Substitutions in a minibinder against a DUF4440 domain protein

The site on this DUF4440 domain-containing protein from Actinomycetota poses a mixed chemical problem. Its strands and helices present nonpolar side chains, while a glycine-rich loop offers mostly backbone, so a partner has to cover greasy surface without leaving polar groups stranded. All structures and outcomes described here came from computation, and none was measured at the bench.

Target sequence: MDDVESVLLSLKEQALAATKRGDGEFYRGYVADDAVAIVPVGVFDKAGIVAAMSAPGGGFQSTSITDTRVKVLNDDTGIVTYVAEFPGRGSVFVTTVYVRRDGQWQGVLYQQTPLRAQA

Starting minibinder, 89 residues: SLSDEEILREIEEESKSLSAVEVAILFVIAARRYFYTLENDGESEEGKRLMRLYERAMEILLPFIEKKSGYKFDGYSYEEIAFLDLGPP

Structure prediction before any mutation:
Amino acid sequence: MDDVESVLLSLKEQALAATKRGDGEFYRGYVADDAVAIVPVGVFDKAGIVAAMSAPGGGFQSTSITDTRVKVLNDDTGIVTYVAEFPGRGSVFVTTVYVRRDGQWQGVLYQQTPLRAQA
Amino acid sequence: SLSDEEILREIEEESKSLSAVEVAILFVIAARRYFYTLENDGESEEGKRLMRLYERAMEILLPFIEKKSGYKFDGYSYEEIAFLDLGPP
Repeated sequence: MDDVESVLLSLKEQALAATKRGDGEFYRGYVADDAVAIVPVGVFDKAGIVAAMSAPGGGFQSTSITDTRVKVLNDDTGIVTYVAEFPGRGSVFVTTVYVRRDGQWQGVLYQQTPLRAQA
Repeated sequence: SLSDEEILREIEEESKSLSAVEVAILFVIAARRYFYTLENDGESEEGKRLMRLYERAMEILLPFIEKKSGYKFDGYSYEEIAFLDLGPP
């Protein structure tokens, strides 16, 4: 039996792979029906998340993911955060909140915080 | 089959009636396709054409996002905005 931290880290890696291949169907199971994604251009519900993630993504081959942290709040709730560094383009601090409902872990909140050096 | 110019005209016309969220979804799709093409086919003539098409789509869509949301992306290029919205989930 994997602990919560291991399960959530595995989900993060699966989501990265799915986003690279544009696997919107993975996202139907990965995000909850009440999921919200908050990004600079908008706030998306589940239907919007699945639509956006159905297009293949690039840039992840050169992306450095650092400072991954998992905060386990209880047996059914955890938070994963990390920094995604894109050489020559910038960084984003990523937060995903996961809940377990009916034995299934799903993302309920995804949020990006752009990291920008001031001149 | 539609030409690139016809595709862009359709995007612009449809964006007039789309919600802020719907326009933002189109922007993210264009951004993802741009970076995918850059990474996988960026040196071929077809890849270069597709990248320009997606870039032009993002340039059309960003003003609609700003108008419909009321937020201005001062100090960011469309490429920076697209990249910041694409972080791994």

Each round was built on the best design so far, the incumbent, and compared with it.

Round 1. R32W, L38D and E39L made predicted affinity far lower. In the incumbent, binder Arg32 on helix 2 hydrogen-bonded to the backbone of target Thr19, Ala52 and Ala55 and to the Thr19 side chain, while binder Glu39 bonded to the backbone of target Gly59. The variant could not be placed reliably, perhaps because tryptophan and leucine could not reproduce this polar network.

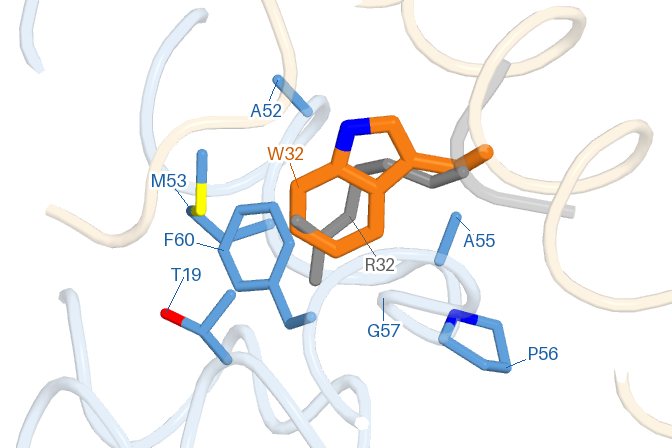
R32W near target Thr19, Ala52 and Ala55, with the old side chain gray, the new one orange and target residues blue. Throughout, dashed lines are the polar contacts of just the one model drawn; the text follows the consensus of the predictions, so the two can differ.

Round 2. I25Y, I29F and R33K, all on helix 2, were predicted to weaken binding. The aromatic rings met the same target residues as the isoleucines had: Phe44 and Gly48 for binder position 25, Ala55 for position 29. Lys33 lost a marginal contact with target Pro56, and binder Arg32 lost contact with target Pro56 and Gly57. The added bulk may have disturbed the fit.

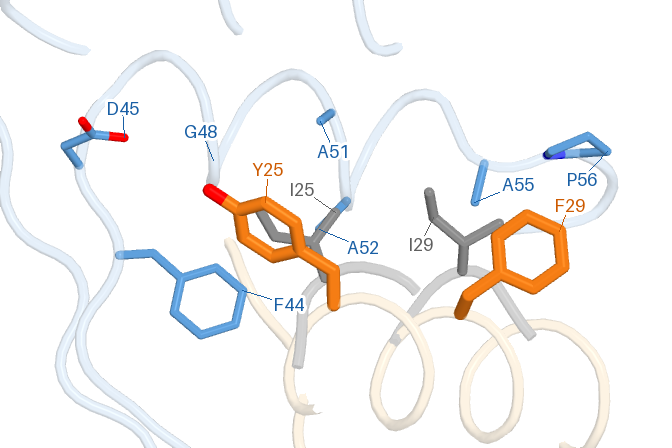
I25Y and I29F beside target Phe44, Gly48 and Ala55.

Round 3. With R32L, Y36M and E39Y, the design was much less likely to bind, by the model. Binder Tyr36 had rested against target Pro56 and Gly57, so all three substitutions altered the helix face along the glycine-rich loop. No dependable complex emerged, and leucine's side chain could not have supplied arginine's hydrogen bonds.

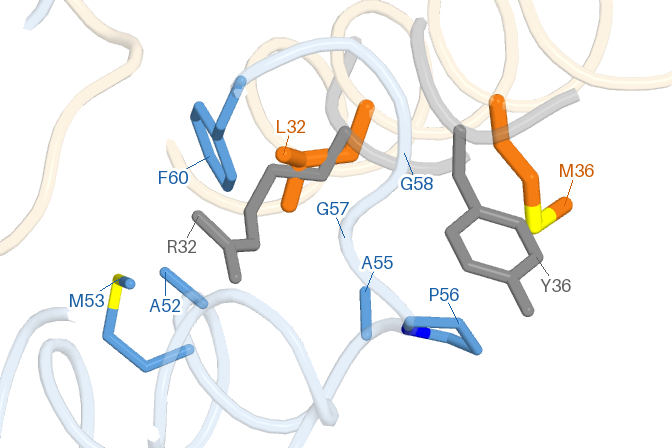
R32L and Y36M with target Ala55, Pro56 and Gly57.

Round 4. R32E, Y76R and L86T lowered predicted affinity sharply, leaving the binding mode uncertain. Glutamate cannot donate hydrogen bonds to backbone carbonyls as arginine does. Binder loop residue Tyr76 had lain against target Arg116, where another arginine might be repelled, while binder Leu86 had only grazed target Phe60.

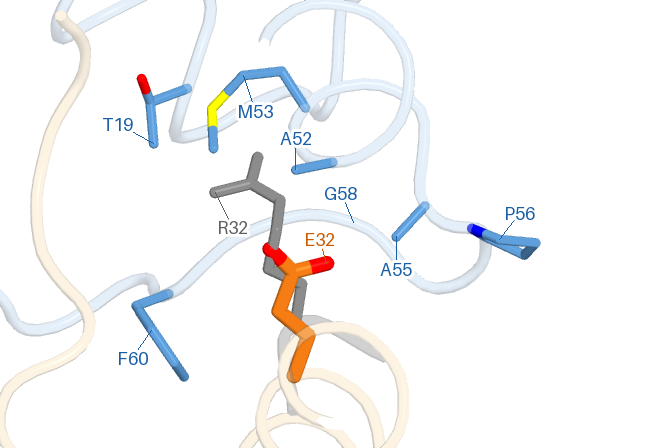
R32E among target Thr19, Ala52 and Ala55.

Round 5. Y36K, E39Y and P89A were predicted to weaken binding. Binder Tyr36 and Glu39 had engaged the glycine-rich loop, and the terminal Pro89 had leaned on target Tyr110. Alanine offers that ring less surface, but without a trustworthy structure the cause remained open.

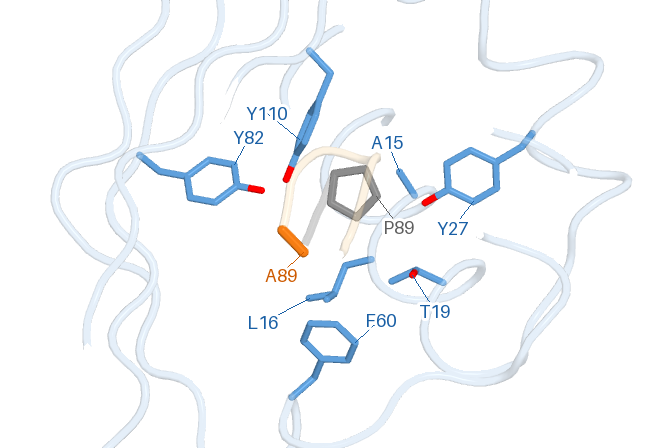
P89A, laid onto the incumbent's pose, near target Tyr27 and Tyr110.

Round 6. V21L, Y76L and L84E left predicted affinity about the same. Binder Leu21 made firmer contact with target Phe44, and Leu76 stayed against target Arg116. On helix 4, Glu84 met target Pro40 and Pro114, formed a salt bridge with Arg116 and bonded through its backbone to Gln112. Binder Gly75 lost its backbone bond to Arg116, possibly offsetting those gains. The starting design remained the incumbent.

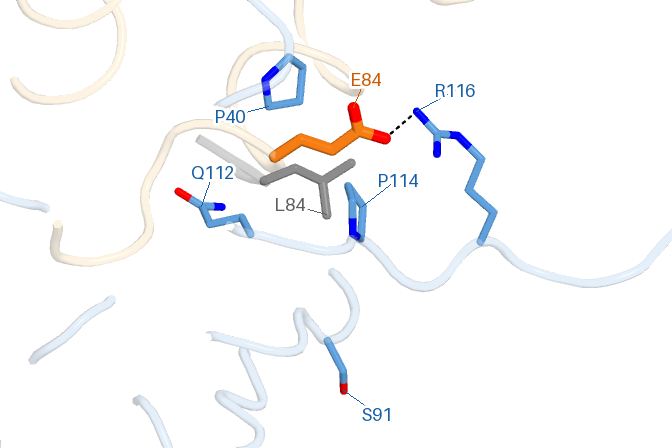
L84E with target Pro40, Gln112, Pro114 and Arg116.

Round 7. After R32I, F73I and D85Q, predicted affinity was far lower. Binder Phe73 had covered target Pro40 and Val41, and binder Asp85 had sat against target Val39 through Val41, bonding to the Val41 backbone. The model found no convincing arrangement, and changes at that patch could not be separated from the loss of Arg32.

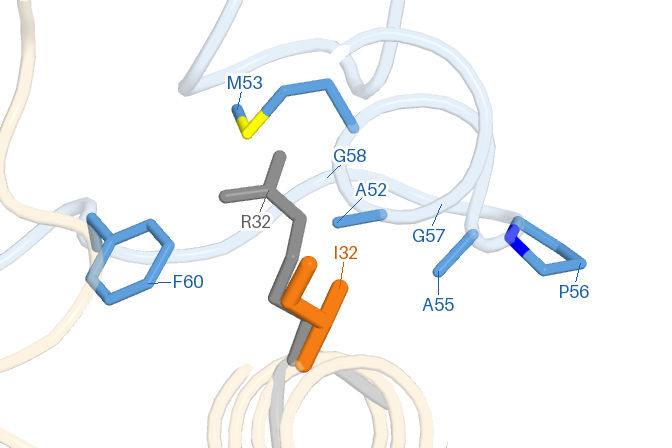
R32I beside target Ala52, Met53 and Ala55.

Round 8. Y36L, E39Q and I65F were predicted to weaken binding greatly. The complex was poorly defined even with binder Arg32 retained. Ile65, on binder helix 3, had touched target Val41. A phenyl ring may have crowded that spot, or the other substitutions may have loosened the hold on the glycine-rich loop.

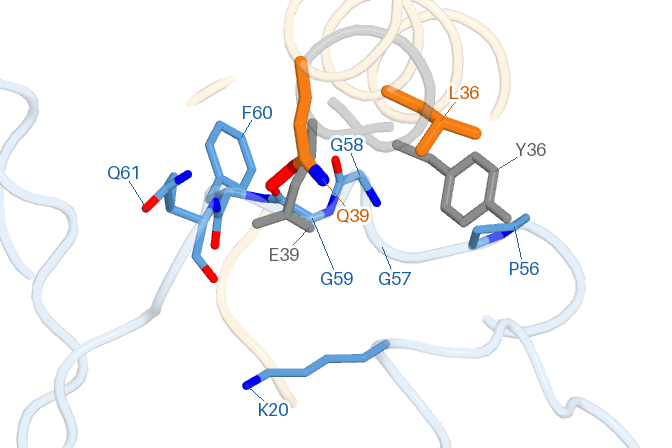
E39Q and Y36L along target Pro56 through Gln61.

Round 9. I25W, F73E and F83M made the design far less likely to bind, by the model, and its placement was unresolved. Tryptophan added bulk where binder Ile25 had met target Phe44 and Gly48, and glutamate brought charge toward nonpolar target Pro40 and Val41. Methionine replaced a ring that had contacted target Phe86 and Arg89. Any of these could have contributed.

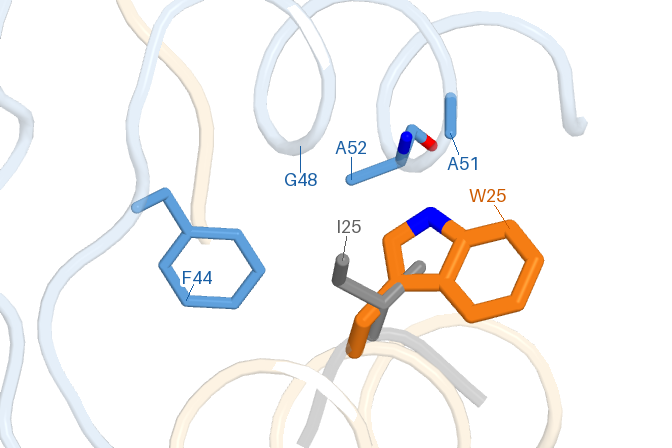
I25W near target Phe44, Gly48 and Ala52.

Round 10. R32A, I65M and F73I gave much lower predicted affinity and no reliable geometry. Alanine removed the reach and hydrogen-bond donors of binder Arg32. The other substitutions stayed nonpolar but reshaped the surface that had faced target Val41.

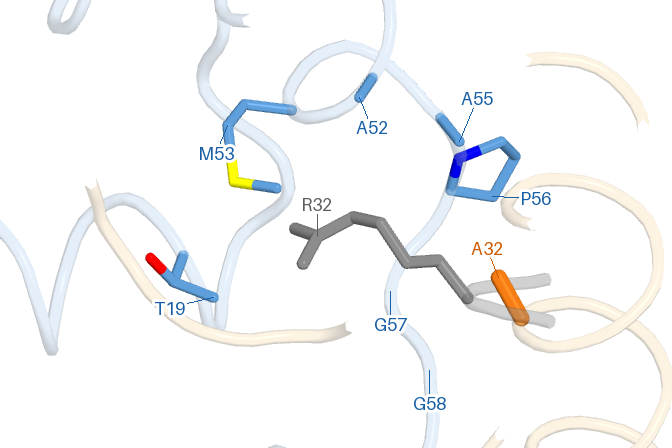
R32A with target Thr19, Ala52 and Ala55.

Round 11. For I25Q, R32L and P88V, the model predicted much weaker binding and settled on no clear complex. Binder Pro88 had only brushed target Tyr110, so likelier causes were the missing arginine and a polar glutamine facing target Phe44.

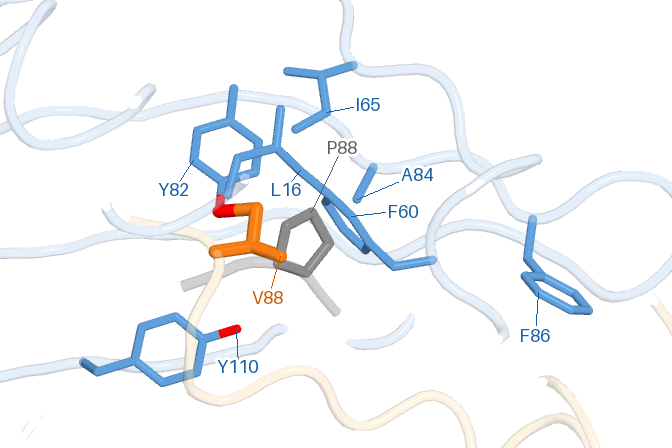
P88V near target Leu16, Phe60 and Tyr110.

Round 12. Y36Q, E39K and I65F cut predicted affinity steeply. The positions were those of round 8, and the docking was again uncertain. Losing the ring against target Pro56 and reversing the charge near target Gly59 were plausible causes, although the two rounds also shared I65F.

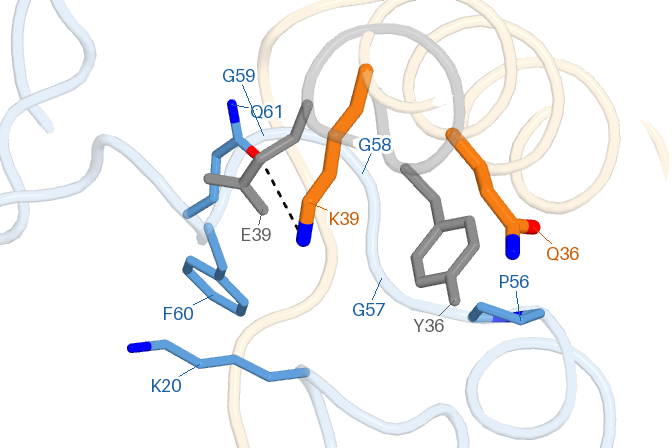
E39K and Y36Q near target Lys20, Pro56, Gly59 and Gln61.

Round 13. R32I, F73I and G75Y left the design much less likely to bind, by the model. No credible structure was available to interpret. Besides the loss of binder Arg32 and Phe73, tyrosine may have strained the loop where the Gly75 backbone had bonded to target Arg116.

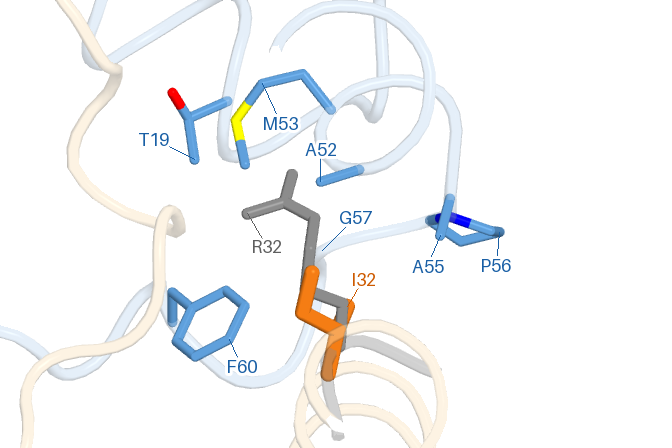
R32I with target Thr19, Met53 and Pro56.

Round 14. E10L, L18M and D85L made predicted affinity far higher, and this design became the incumbent. Binder positions 10 and 18 had no stable target contact before or after. Leu85 kept contact with target Val41 but gave up aspartate's hydrogen bond and its contacts with target Val39 and Pro40. The binder shifted: its Val21 reached target Gly42 and Val43, its Arg32 bonded to the backbone of target Met53, and its Ala24 and Phe27 left Val41. Removing a charge from a nonpolar patch may have helped, a benefit that losing Arg32 could have masked in round 7, but D85L was never tested alone.

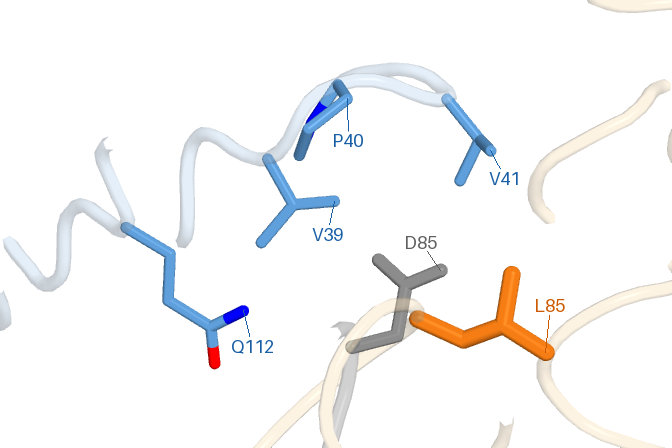
D85L beside target Val39, Pro40 and Val41.

Round 15. V21T, E45P and E59K produced no clear change in predicted affinity and were not kept. Binder Thr21, similar in shape to valine, still met target Gly42 and Phe44 but no longer Val43. The two helix 3 positions had no stable target contact. Binder Ala24 regained target Phe44, while binder Phe83 lost target Val92.

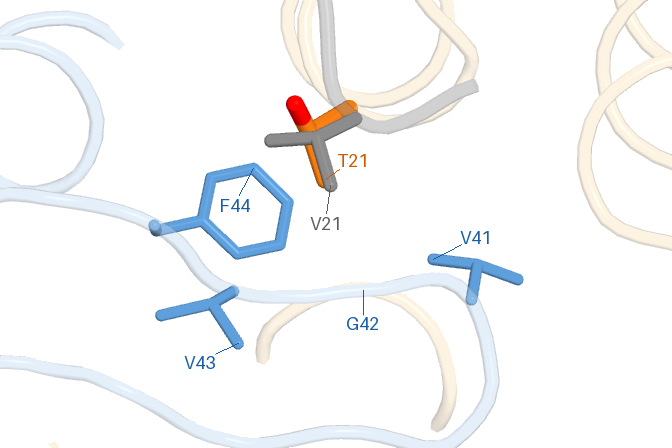
V21T along target Val41 through Phe44.

Round 16. F64L, S77T and Y78R were predicted to strengthen binding and were carried forward. Binder Thr77 only skimmed target Arg89, and Leu64 and Arg78 made no persistent target contact. Nearby, the backbones of binder Lys72 and Asp74 gained hydrogen bonds to target Arg116, and binder Tyr76 settled against it, while binder Gly87 lost its bond to target Tyr110. The benefit was probably indirect, through the shape of the binder loop.

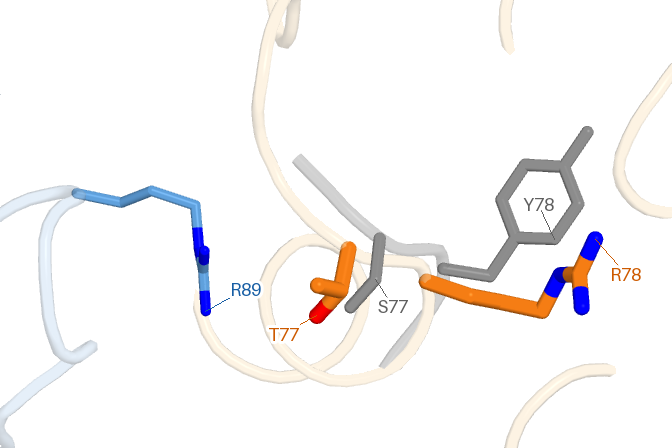
S77T and Y78R with target Arg89.

Round 17. With R32W, Y76F and E80F, predicted affinity fell far below the incumbent's. Binder Trp32 still touched target Thr19, Met53, Ala55 and Gly57 and added Phe60, but made none of arginine's hydrogen bonds. Binder Phe80 spread over target Gly90 through Val92 at the cost of a salt bridge to Arg89. Binder Phe76 disengaged, and the Lys72 and Asp74 bonds to target Arg116 disappeared. Extra nonpolar contact apparently could not repay these losses.

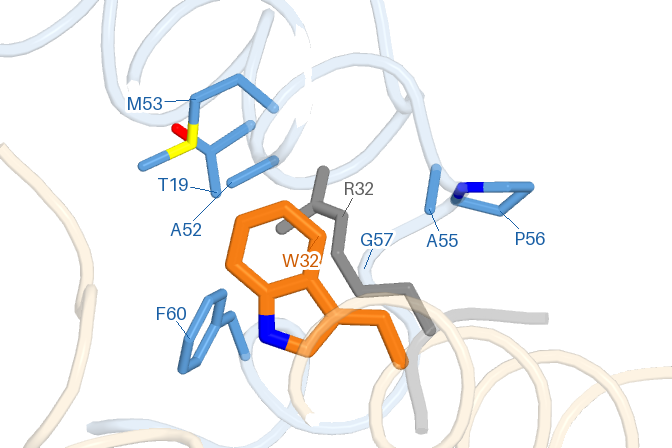
R32W among target Thr19, Met53, Gly57 and Phe60.

Round 18. I81V, L85A and P88D left predicted affinity essentially unchanged, and the incumbent stayed. Binder Asp88 remained against target Leu16 and Phe60 and added hydrogen bonds to target Tyr82 and Tyr110. However, binder Arg32 lost its bond to the target Thr19 side chain, and binder Leu84 its backbone bond to target Gln112. Binder Val81 had no stable contact, and Ala85 scarcely reached target Val41, suggesting that shedding aspartate may have mattered more than leucine's bulk.

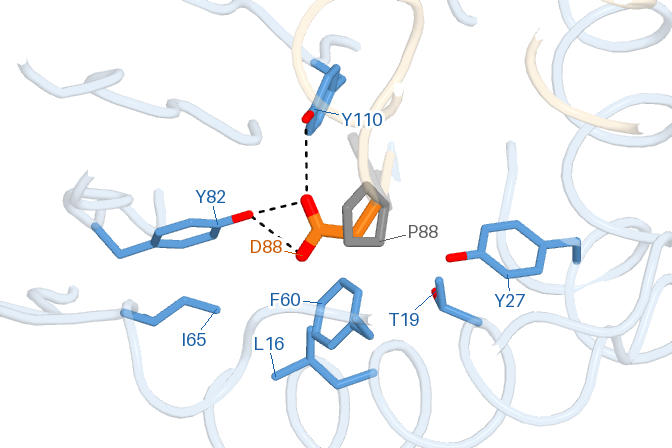
P88D with target Leu16, Phe60, Tyr82 and Tyr110.

The best design was that of round 16, carrying E10L, L18M, F64L, S77T, Y78R and D85L. Its predicted affinity was far higher than the starting design's, and its interface was modelled with confidence.

Final sequence: SLSDEEILRLIEEESKSMSAVEVAILFVIAARRYFYTLENDGESEEGKRLMRLYERAMEILLPLIEKKSGYKFDGYTREEIAFLLLGPP

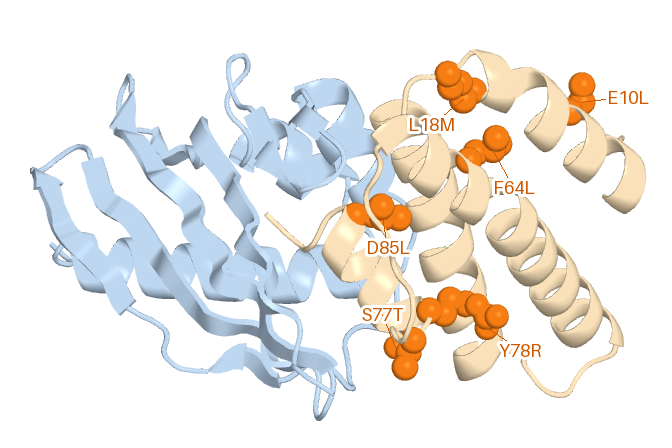
The final complex, with the target pale blue, the binder pale orange and side chains that differ from the start as orange spheres.

The predictions favored arginine at binder position 32, donating hydrogen bonds to the backbone of target Thr19, Ala52 and Ala55. Every design lacking it fared far worse, although each carried other substitutions. Around it, they favored compact side chains at binder positions 21, 25 and 29, with Tyr36 and Glu39 along the glycine-rich loop.

Elsewhere, the preferred model placed nonpolar binder Phe73 and Leu85 against target Val41, and binder Phe83 among target Phe60, Phe86, Val92 and Val94. The binder's tail, Leu86 through Pro89, covered target Leu16, Met53 and Tyr110. Polar support came from binder Glu80 pairing with target Arg89 and from loop backbone bonding to target Arg116. With the caveat that no substitution was tested alone, the predictions argued against charge beside target Val41, large aromatics at binder position 25, and trading hydrogen bonds at position 32 for hydrophobic bulk.